A nanobody against a Clostridium GNAT acetyltransferase

The site on this target, an acetyltransferase (GNAT) domain-containing protein from Clostridium, posed a problem of mixed chemistry. Aspartates and glutamates lay among aromatic and aliphatic side chains, so a binder had to cover nonpolar surface while accommodating charged groups that are costly to remove from water. All structures and binding outcomes described here were predicted by computation, and none came from an assay.

Target sequence: MKNEFRLANKKDIDNILSIFFSAVENMKNLGINQWDELYPNEDVIRNDIENNKMYILTINDTPVATIVMNEEHDKEYNDLNWKYDFKEASGKVSIIHRVCVDPNIQGKGIGKKIVMLGEEELIKQGYCAIRLDAFSQNPFALKLYSCLNYLYVGDVQFRKGKFHCFEKKL

Starting nanobody (VHH): QVQLVESGGGLVQAGDSLRLSCAASGRLDGIYALGWFRQAPGKERERVASIGWRSGKTDYADSVKGRFTISRDNAKRTLYLQMNTLKPEDTAVYYCAAFASPSKEYWGQGTQVTVSS

Modelled complex:
Amino acid sequence: MKNEFRLANKKDIDNILSIFFSAVENMKNLGINQWDELYPNEDVIRNDIENNKMYILTINDTPVATIVMNEEHDKEYNDLNWKYDFKEASGKVSIIHRVCVDPNIQGKGIGKKIVMLGEEELIKQGYCAIRLDAFSQNPFALKLYSCLNYLYVGDVQFRKGKFHCFEKKL
Amino acid sequence: QVQLVESGGGLVQAGDSLRLSCAASGRLDGIYALGWFRQAPGKERERVASIGWRSGKTDYADSVKGRFTISRDNAKRTLYLQMNTLKPEDTAVYYCAAFASPSKEYWGQGTQVTVSS
């Protein structure tokens, strides 16, 4: 069994789109309406891949999970009291987006694994902290980040509702 | 900032066609989707149709598939909704929307469409 954590590329696109489609349907069936046909759409996902911001975890060359790591955030982040502002120390902060696990695989901590692999990669790239938001009505995401010692900072309001914002020092 | 202005609404008979237009102004950087939404009295706003910014991929609510067509003209910065075979249940205020991120949503003022039987 061969596992790999790497940047997604254009030949992965169809498998990745399938993962997101399945995840959106699974969450809808659970009453977790954080994603839909509008977001994340194919354009968002292709943009993540083309800009080399989406990493994937593969099992036997098949993508099973995604994580997007960039420096992009919505303006609402500017209103929060973040703990790790390193302007003078040349430190940089990464934003995690679109963490997605294929719901058809057995849950053996795949979400935890890809976030931890992402943290290791960001350390190698010189990042000193991570920020993210998680949908307040998605208990699986909230538990994941709590278990990985992400600290709650505050809330933001988006189209789908309230999101809890978290931060972790690397 | 994106500003959106809808036009083309009105009162029509069941079976008629109507074309809505949405003129966009301002910066369109970061837009990943455009769409038409509608809200009937006493109901939640619902997606009618959407189009991917780069891909051009369209998606329609089941209730309008085969009757409505979303399209756009990049040169005129205009989004269209062609509505054919209109039914009384299509009566609503129709809104044009543009989406750049989970929080960056731009909405028009809406245009009333009324379909009488």

Residues were numbered sequentially along each chain, without an antibody numbering scheme. At the start, the binder's Y32, in the first complementarity-determining region (CDR1), rested against target Y39 and V44. CDR2 met the acidic target residues E37, E42, D43 and E50, while CDR3 reached target L38, F158 and R159. Each candidate was made by editing the parent sequence, meaning the best binder so far, and was compared with it.

1. S55→T in CDR2, with F99→Y and S101→D in CDR3, had a negative predicted effect. T55 kept the hydrogen bonds to target D43 and added packing there and on E42, while Y99 lay against target L38 as phenylalanine had. Position 101, previously without a steady partner, gained a salt bridge to target R98 but also approached target E72. That repulsion may have outweighed the gains, although no edit was isolated.

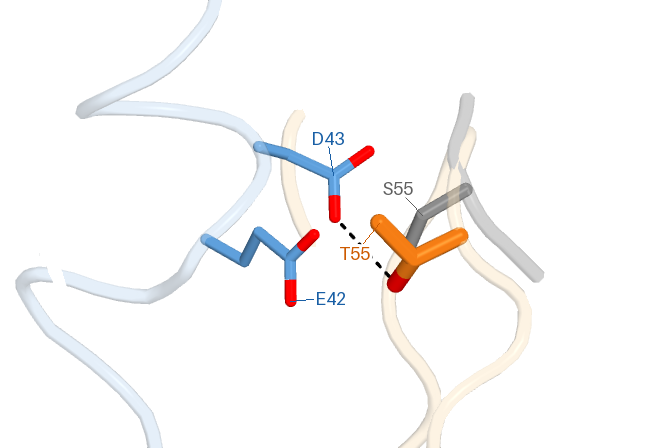
S55→T beside target E42 and D43, with the old side chain in gray, the new one in orange and target residues in blue. In every panel, a dashed line is a polar contact in that particular model; only those that persist from model to model count as bonds in the text.

2. With K57→R in CDR2 and F99→L in CDR3, the candidate came out far behind in the prediction. In the parent sequence, K57 formed a salt bridge to target E42 and F99 covered target L38. The edited binder could not be placed reliably, so contacts offered no explanation. Preserving the charge at one position and the nonpolar character at the other was not enough.

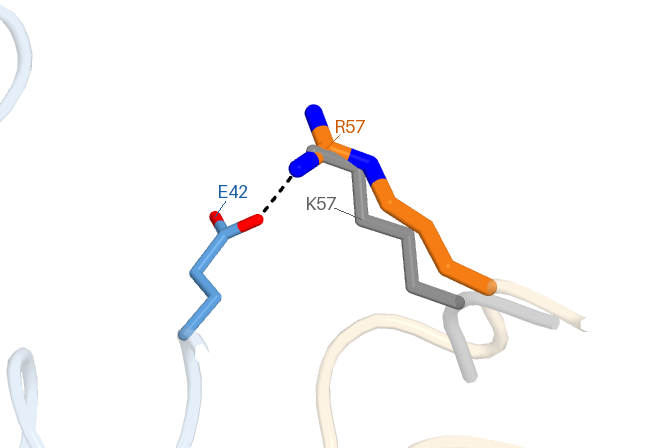
K57→R with target E42.

3. R54→F and K57→N in CDR2, together with S101→N, made the modelled interaction much weaker. F54 kept the backbone hydrogen bond to target D43 and packed there, but lost the salt bridge to target E50. N57 replaced the salt bridge to target E42 with a hydrogen bond, and N101 made only glancing contacts. Removing two positive charges at once beside an acidic helix was a plausible cost.

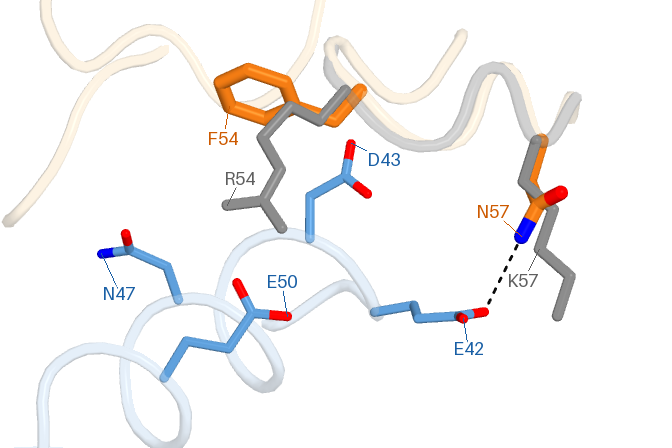
R54→F and K57→N with target E42, D43, N47 and E50.

4. The candidate carrying R54→Q and, in CDR3, S103→I was predicted to bind more weakly. Glutamine preserved the backbone bond to target D43 but gave up the ion pair with E50. Isoleucine extended the serine's contact with target F158 to include Y39. The extra nonpolar contact brought no net benefit, and either edit could have been responsible.

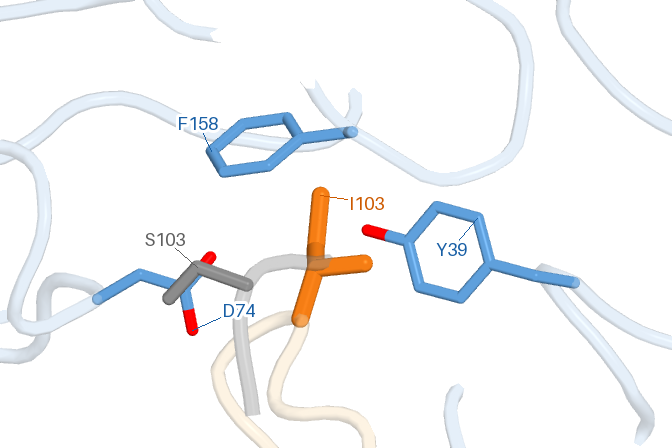
S103→I with target Y39, D74 and F158, the old binder superimposed on the new pose.

5. S103→I alone came out behind in the prediction. Isoleucine lay against target F158, as serine had, and found no new partner. This showed that the edit was unfavorable without any change at position 54. A branched, nonpolar side chain may have suited the surroundings of target D74 less well than a small hydroxyl group.

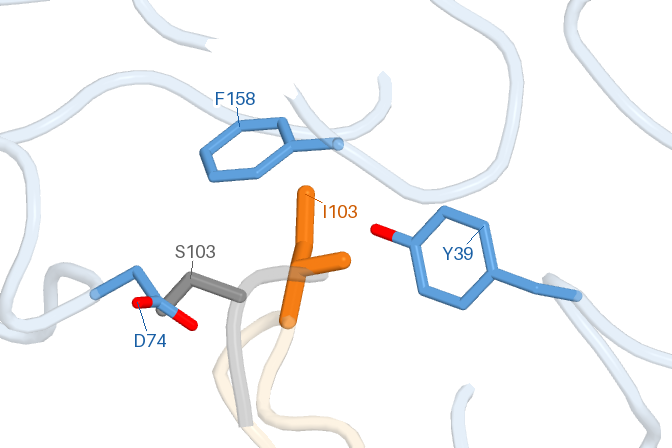
S103→I near target Y39, D74 and F158, with the old binder overlaid on the new pose.

6. For S50→L in CDR2 and P102→N in CDR3, the predicted effect was strongly negative. S50 had only grazed target L38, and P102 had been similarly marginal at target D74. No dependable binding arrangement emerged for the candidate. Added bulk or a change in loop shape could have mattered, but the cause remained unresolved.

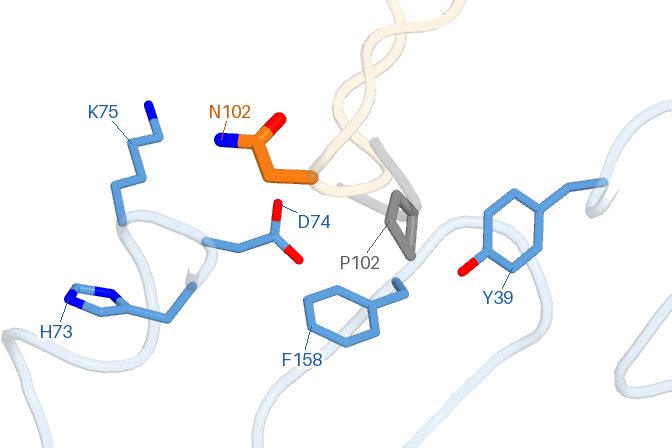
P102→N with target Y39, H73, D74, K75 and F158, the candidate superimposed on the earlier design's pose.

7. With P102→R alone, the binder was predicted to bind more tightly. Where proline had scarcely reached target D74, arginine formed salt bridges to D74 and D133, made a backbone hydrogen bond to D74 and lay against target Y39 and F158. The binder's S103 also gained contact with target K75. Arginine appeared to suit this mixed patch, offering a long stem to the rings and a broad positive head to the carboxylates. The edit entered the parent sequence.

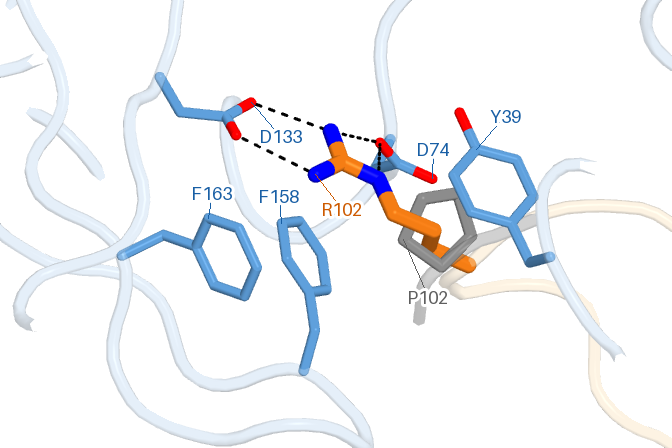
P102→R with target Y39, D74, D133, F158 and F163.

8. After G52→R and W53→K in CDR2, plus F99→M, the modelled interaction got weaker. Position 53 lost its backbone bond to target D43, and position 99 lost its hold on target L38, which R52 only brushed. The binder shifted, breaking the contacts of its Y32 and bringing its Q1, R27 and D29 toward target K75 and E72. Extra positive charge was evidently no guarantee of a better fit to this acidic surface.

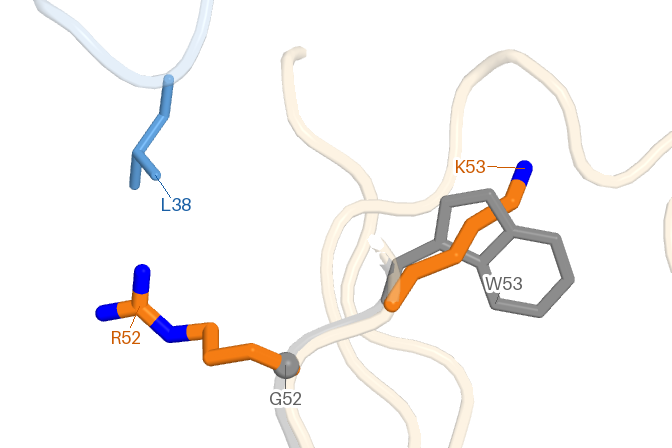
G52→R and W53→K with target L38, the old binder superimposed on the new pose.

9. S55→D and S103→Y left the candidate far behind in the prediction. S55 had hydrogen-bonded to target D43, whereas aspartate set a negative charge beside both E42 and D43. Y103 rested on target D74 and F158 but lacked the serine's hydrogen bonds to D74 and the K75 backbone. Repulsion and lost bonds probably outweighed a new salt bridge from binder E105 to target R159.

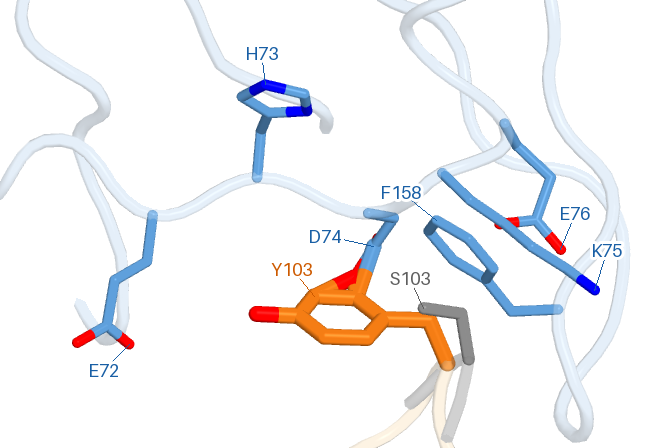
S103→Y with target E72, H73, D74, K75, E76 and F158.

10. The predicted effect of S103→D alone was negative. The serine's hydrogen bonds to target D74 and K75 disappeared, and the new carboxylate sat against target D74 and E76. Like-charge repulsion was the likely cause. Taken with the isoleucine result, this suggested that position 103 preferred a small side chain that was polar but uncharged.

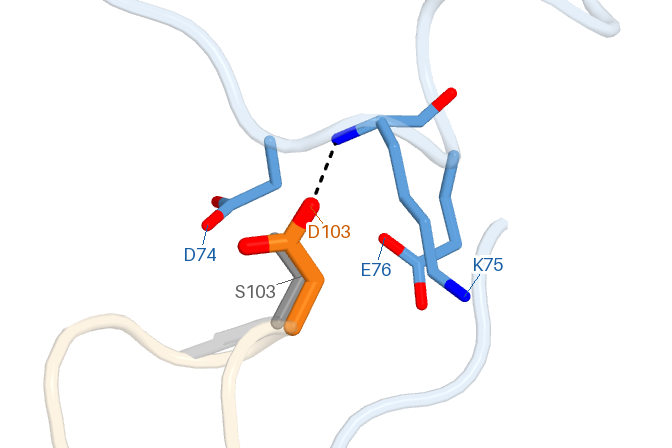
S103→D with target D74, K75 and E76.

11. A candidate combining G52→Y, W53→N and K57→D, all in CDR2, was predicted to bind much more weakly. The backbone bond to target D43 and the salt bridge to target E42 were lost, and the binder adopted a different orientation in which none of the edited residues held a steady contact. Charge reversal at 57 or bulk in place of glycine could each have displaced the loop.

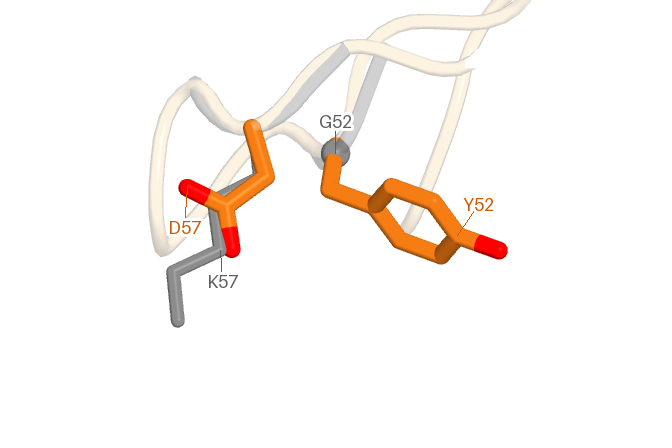
K57→D and G52→Y, with the old binder overlaid on the new pose and no target residue near enough to draw.

12. S50→V and W53→Y, both in CDR2, made the modelled interaction stronger. V50 still only skimmed target L38, and Y53 kept the tryptophan's backbone bond to target D43. Nearby, binder S55 gained packing against target E42. The loop may have settled more favorably, but these small differences did not clearly explain the gain. Both edits were carried forward.

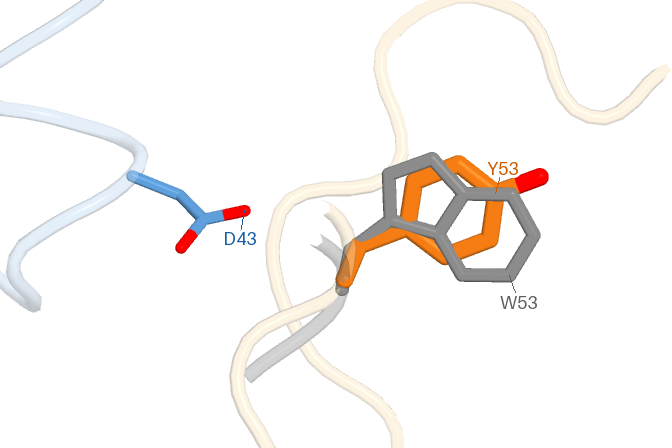
W53→Y with target D43.

13. With Y32→F in CDR1, K57→H and S101→G, the candidate came out behind in the prediction. F32 retained contacts with target Y39, N41 and V44 but no longer covered L38. Histidine, shorter than lysine and usually neutral, lost the salt bridge to target E42. Binder positions 101 and 103 both lost hydrogen bonds to target D74. These losses may have outweighed a new backbone bond between binder R102 and target R159.

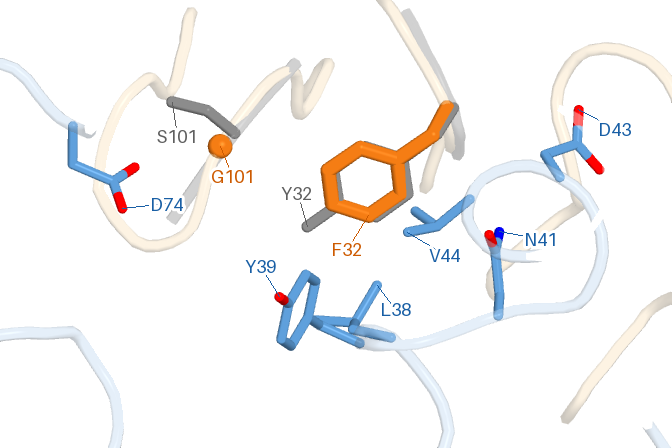
Y32→F and S101→G with target L38, Y39, N41, D43, V44 and D74.

14. G52→S and D59→E in CDR2, with R102→K, had a large negative predicted effect. S52 remained marginal at target N41 and D43, and E59 still faced the like charge of target E37. Lysine preserved the aromatic contacts and the salt bridge to target D133, but lost the one to D74. Its compact amine seemed less able than arginine to span both acids, although the accompanying edits could have contributed.

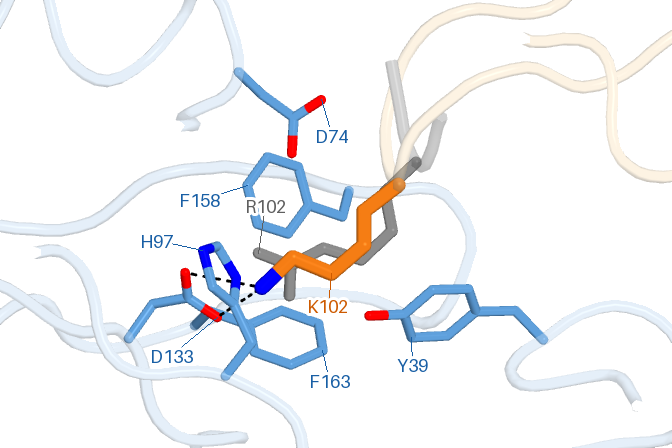
R102→K with target Y39, D74, H97, D133, F158 and F163.

15. Following A33→T in CDR1, Y53→N and R102→N, the modelled interaction became much weaker. T33 turned faint contacts into hydrogen bonds with target N41 and the L38 backbone, and N53 kept the backbone bond to target D43. N102 still met target Y39 and F158 and bonded to the R159 backbone, but the salt bridges to D74 and D133 were gone. The added hydrogen bonds apparently could not replace that charge pairing, though losing the ring at 53 may also have mattered.

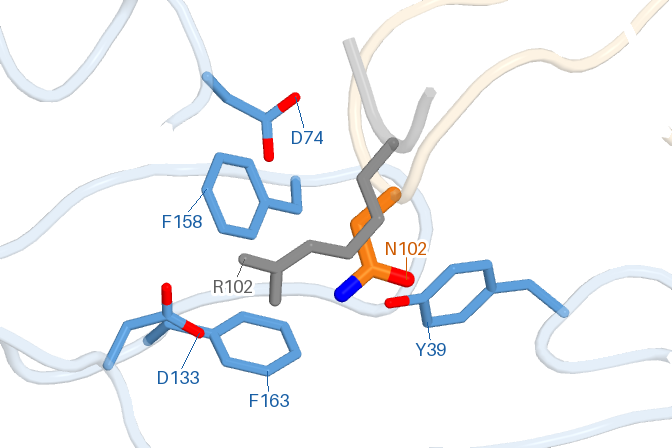
R102→N with target Y39, D74, D133, F158 and F163.

16. Y32→D, K57→N and R102→F gave a candidate predicted to bind far more weakly. It had no reliable placement, leaving only the former contacts to interpret. The edits removed the ring that lay on target L38, Y39 and V44, along with the charges paired with target E42, D74 and D133. Disturbing all three loops while making the binder more negative probably left too little to hold it.

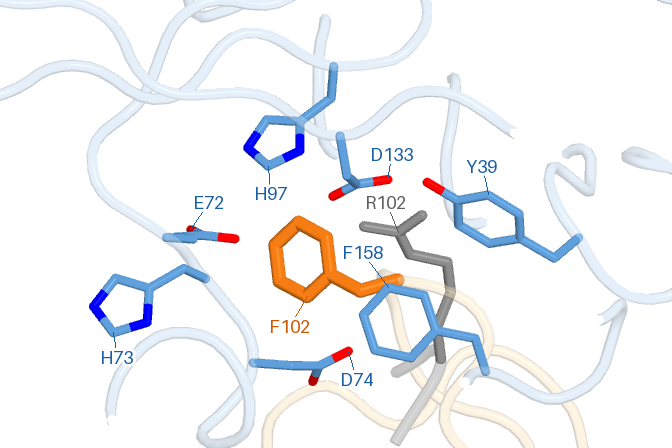
R102→F with target Y39, E72, H73, D74, H97, D133 and F158.

17. Y32→H, R54→I and K57→R together came out ahead in the prediction. H32 gave up packing on target L38 and Y39 for a hydrogen bond to the L38 backbone, while keeping its N41 and V44 contacts. I54 retained the backbone bond to target D43 without the E50 salt bridge, and R57 added packing to the ion pair with target E42. Binder V50 now rested on target E37 and L38, and framework R47 on E37, although S103 lost a hydrogen bond to target D74. No single edit could be credited, and all three joined the parent sequence.

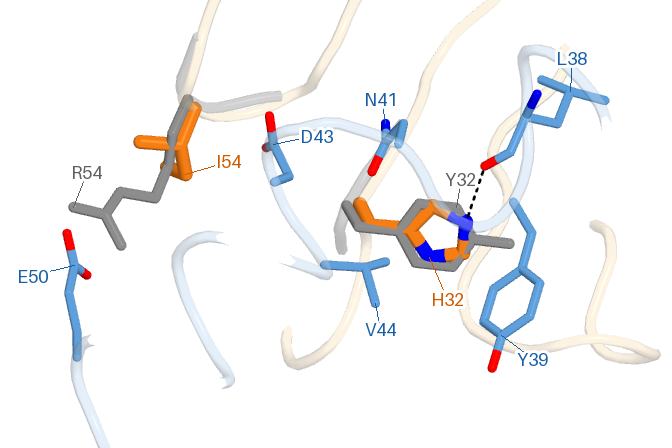
Y32→H and R54→I with target L38, Y39, N41, D43, V44 and E50.

18. For Y53→S, R57→W and R102→N, the predicted effect was strongly negative. The candidate could not be positioned with confidence, so its contacts were unknown. In the parent sequence, Y53 had bonded through its backbone to target D43, and the two arginines had paired with target E42, D74 and D133. Losing both charges was a likely cause, consistent with earlier neutral replacements at these positions.

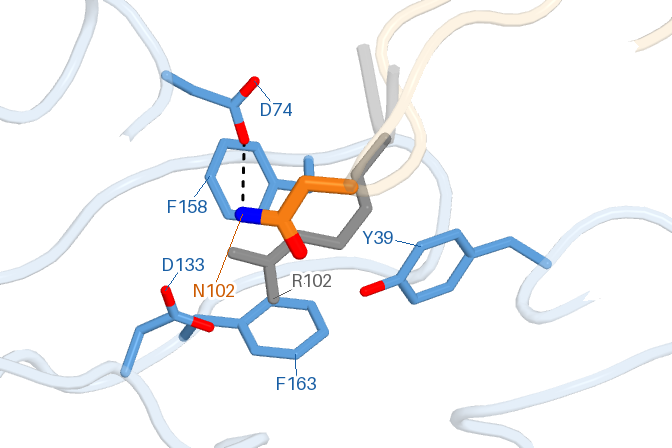
R102→N beside target Y39, D74, D133, F158 and F163.

Candidate 17 was the best design overall. It carried Y32→H, S50→V, W53→Y, R54→I, K57→R and P102→R, came out far ahead of the starting nanobody in the prediction, and had a confidently modelled interface.

Final sequence: QVQLVESGGGLVQAGDSLRLSCAASGRLDGIHALGWFRQAPGKERERVAVIGYISGRTDYADSVKGRFTISRDNAKRTLYLQMNTLKPEDTAVYYCAAFASRSKEYWGQGTQVTVSS

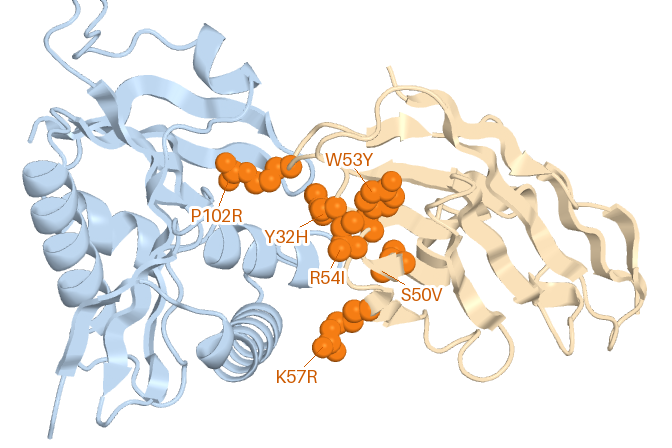
The whole final complex, with the target in pale blue, the binder in pale orange and side chains that differ from the start as orange spheres.

The predictions favored positive charges placed against particular target acids. The clearest case was arginine at binder position 102, the only gain isolated by a single edit, which bridged target D74 and D133 while lying against Y39 and F158. At binder position 57, lysine or arginine suited target E42. Charge at binder position 54 was dispensable in the final combination, and both 53 and 54 held target D43 through their backbones, although every candidate without an aromatic ring at 53 fell behind.

Around these anchors, the favored binders kept a ring at 32 against target V44, valine at 50 and phenylalanine at 99 against target L38, glycine at 52, and serine at 55 and 103 for hydrogen bonds to target acids. Apart from 102 and 103, these preferences rested on combined edits and were less certain. The predictions argued against replacing binder R102, even with lysine, removing the positive charge at 57, enlarging 52 or 103, or placing new carboxylates at 55, 101 or 103, where they faced the target's own.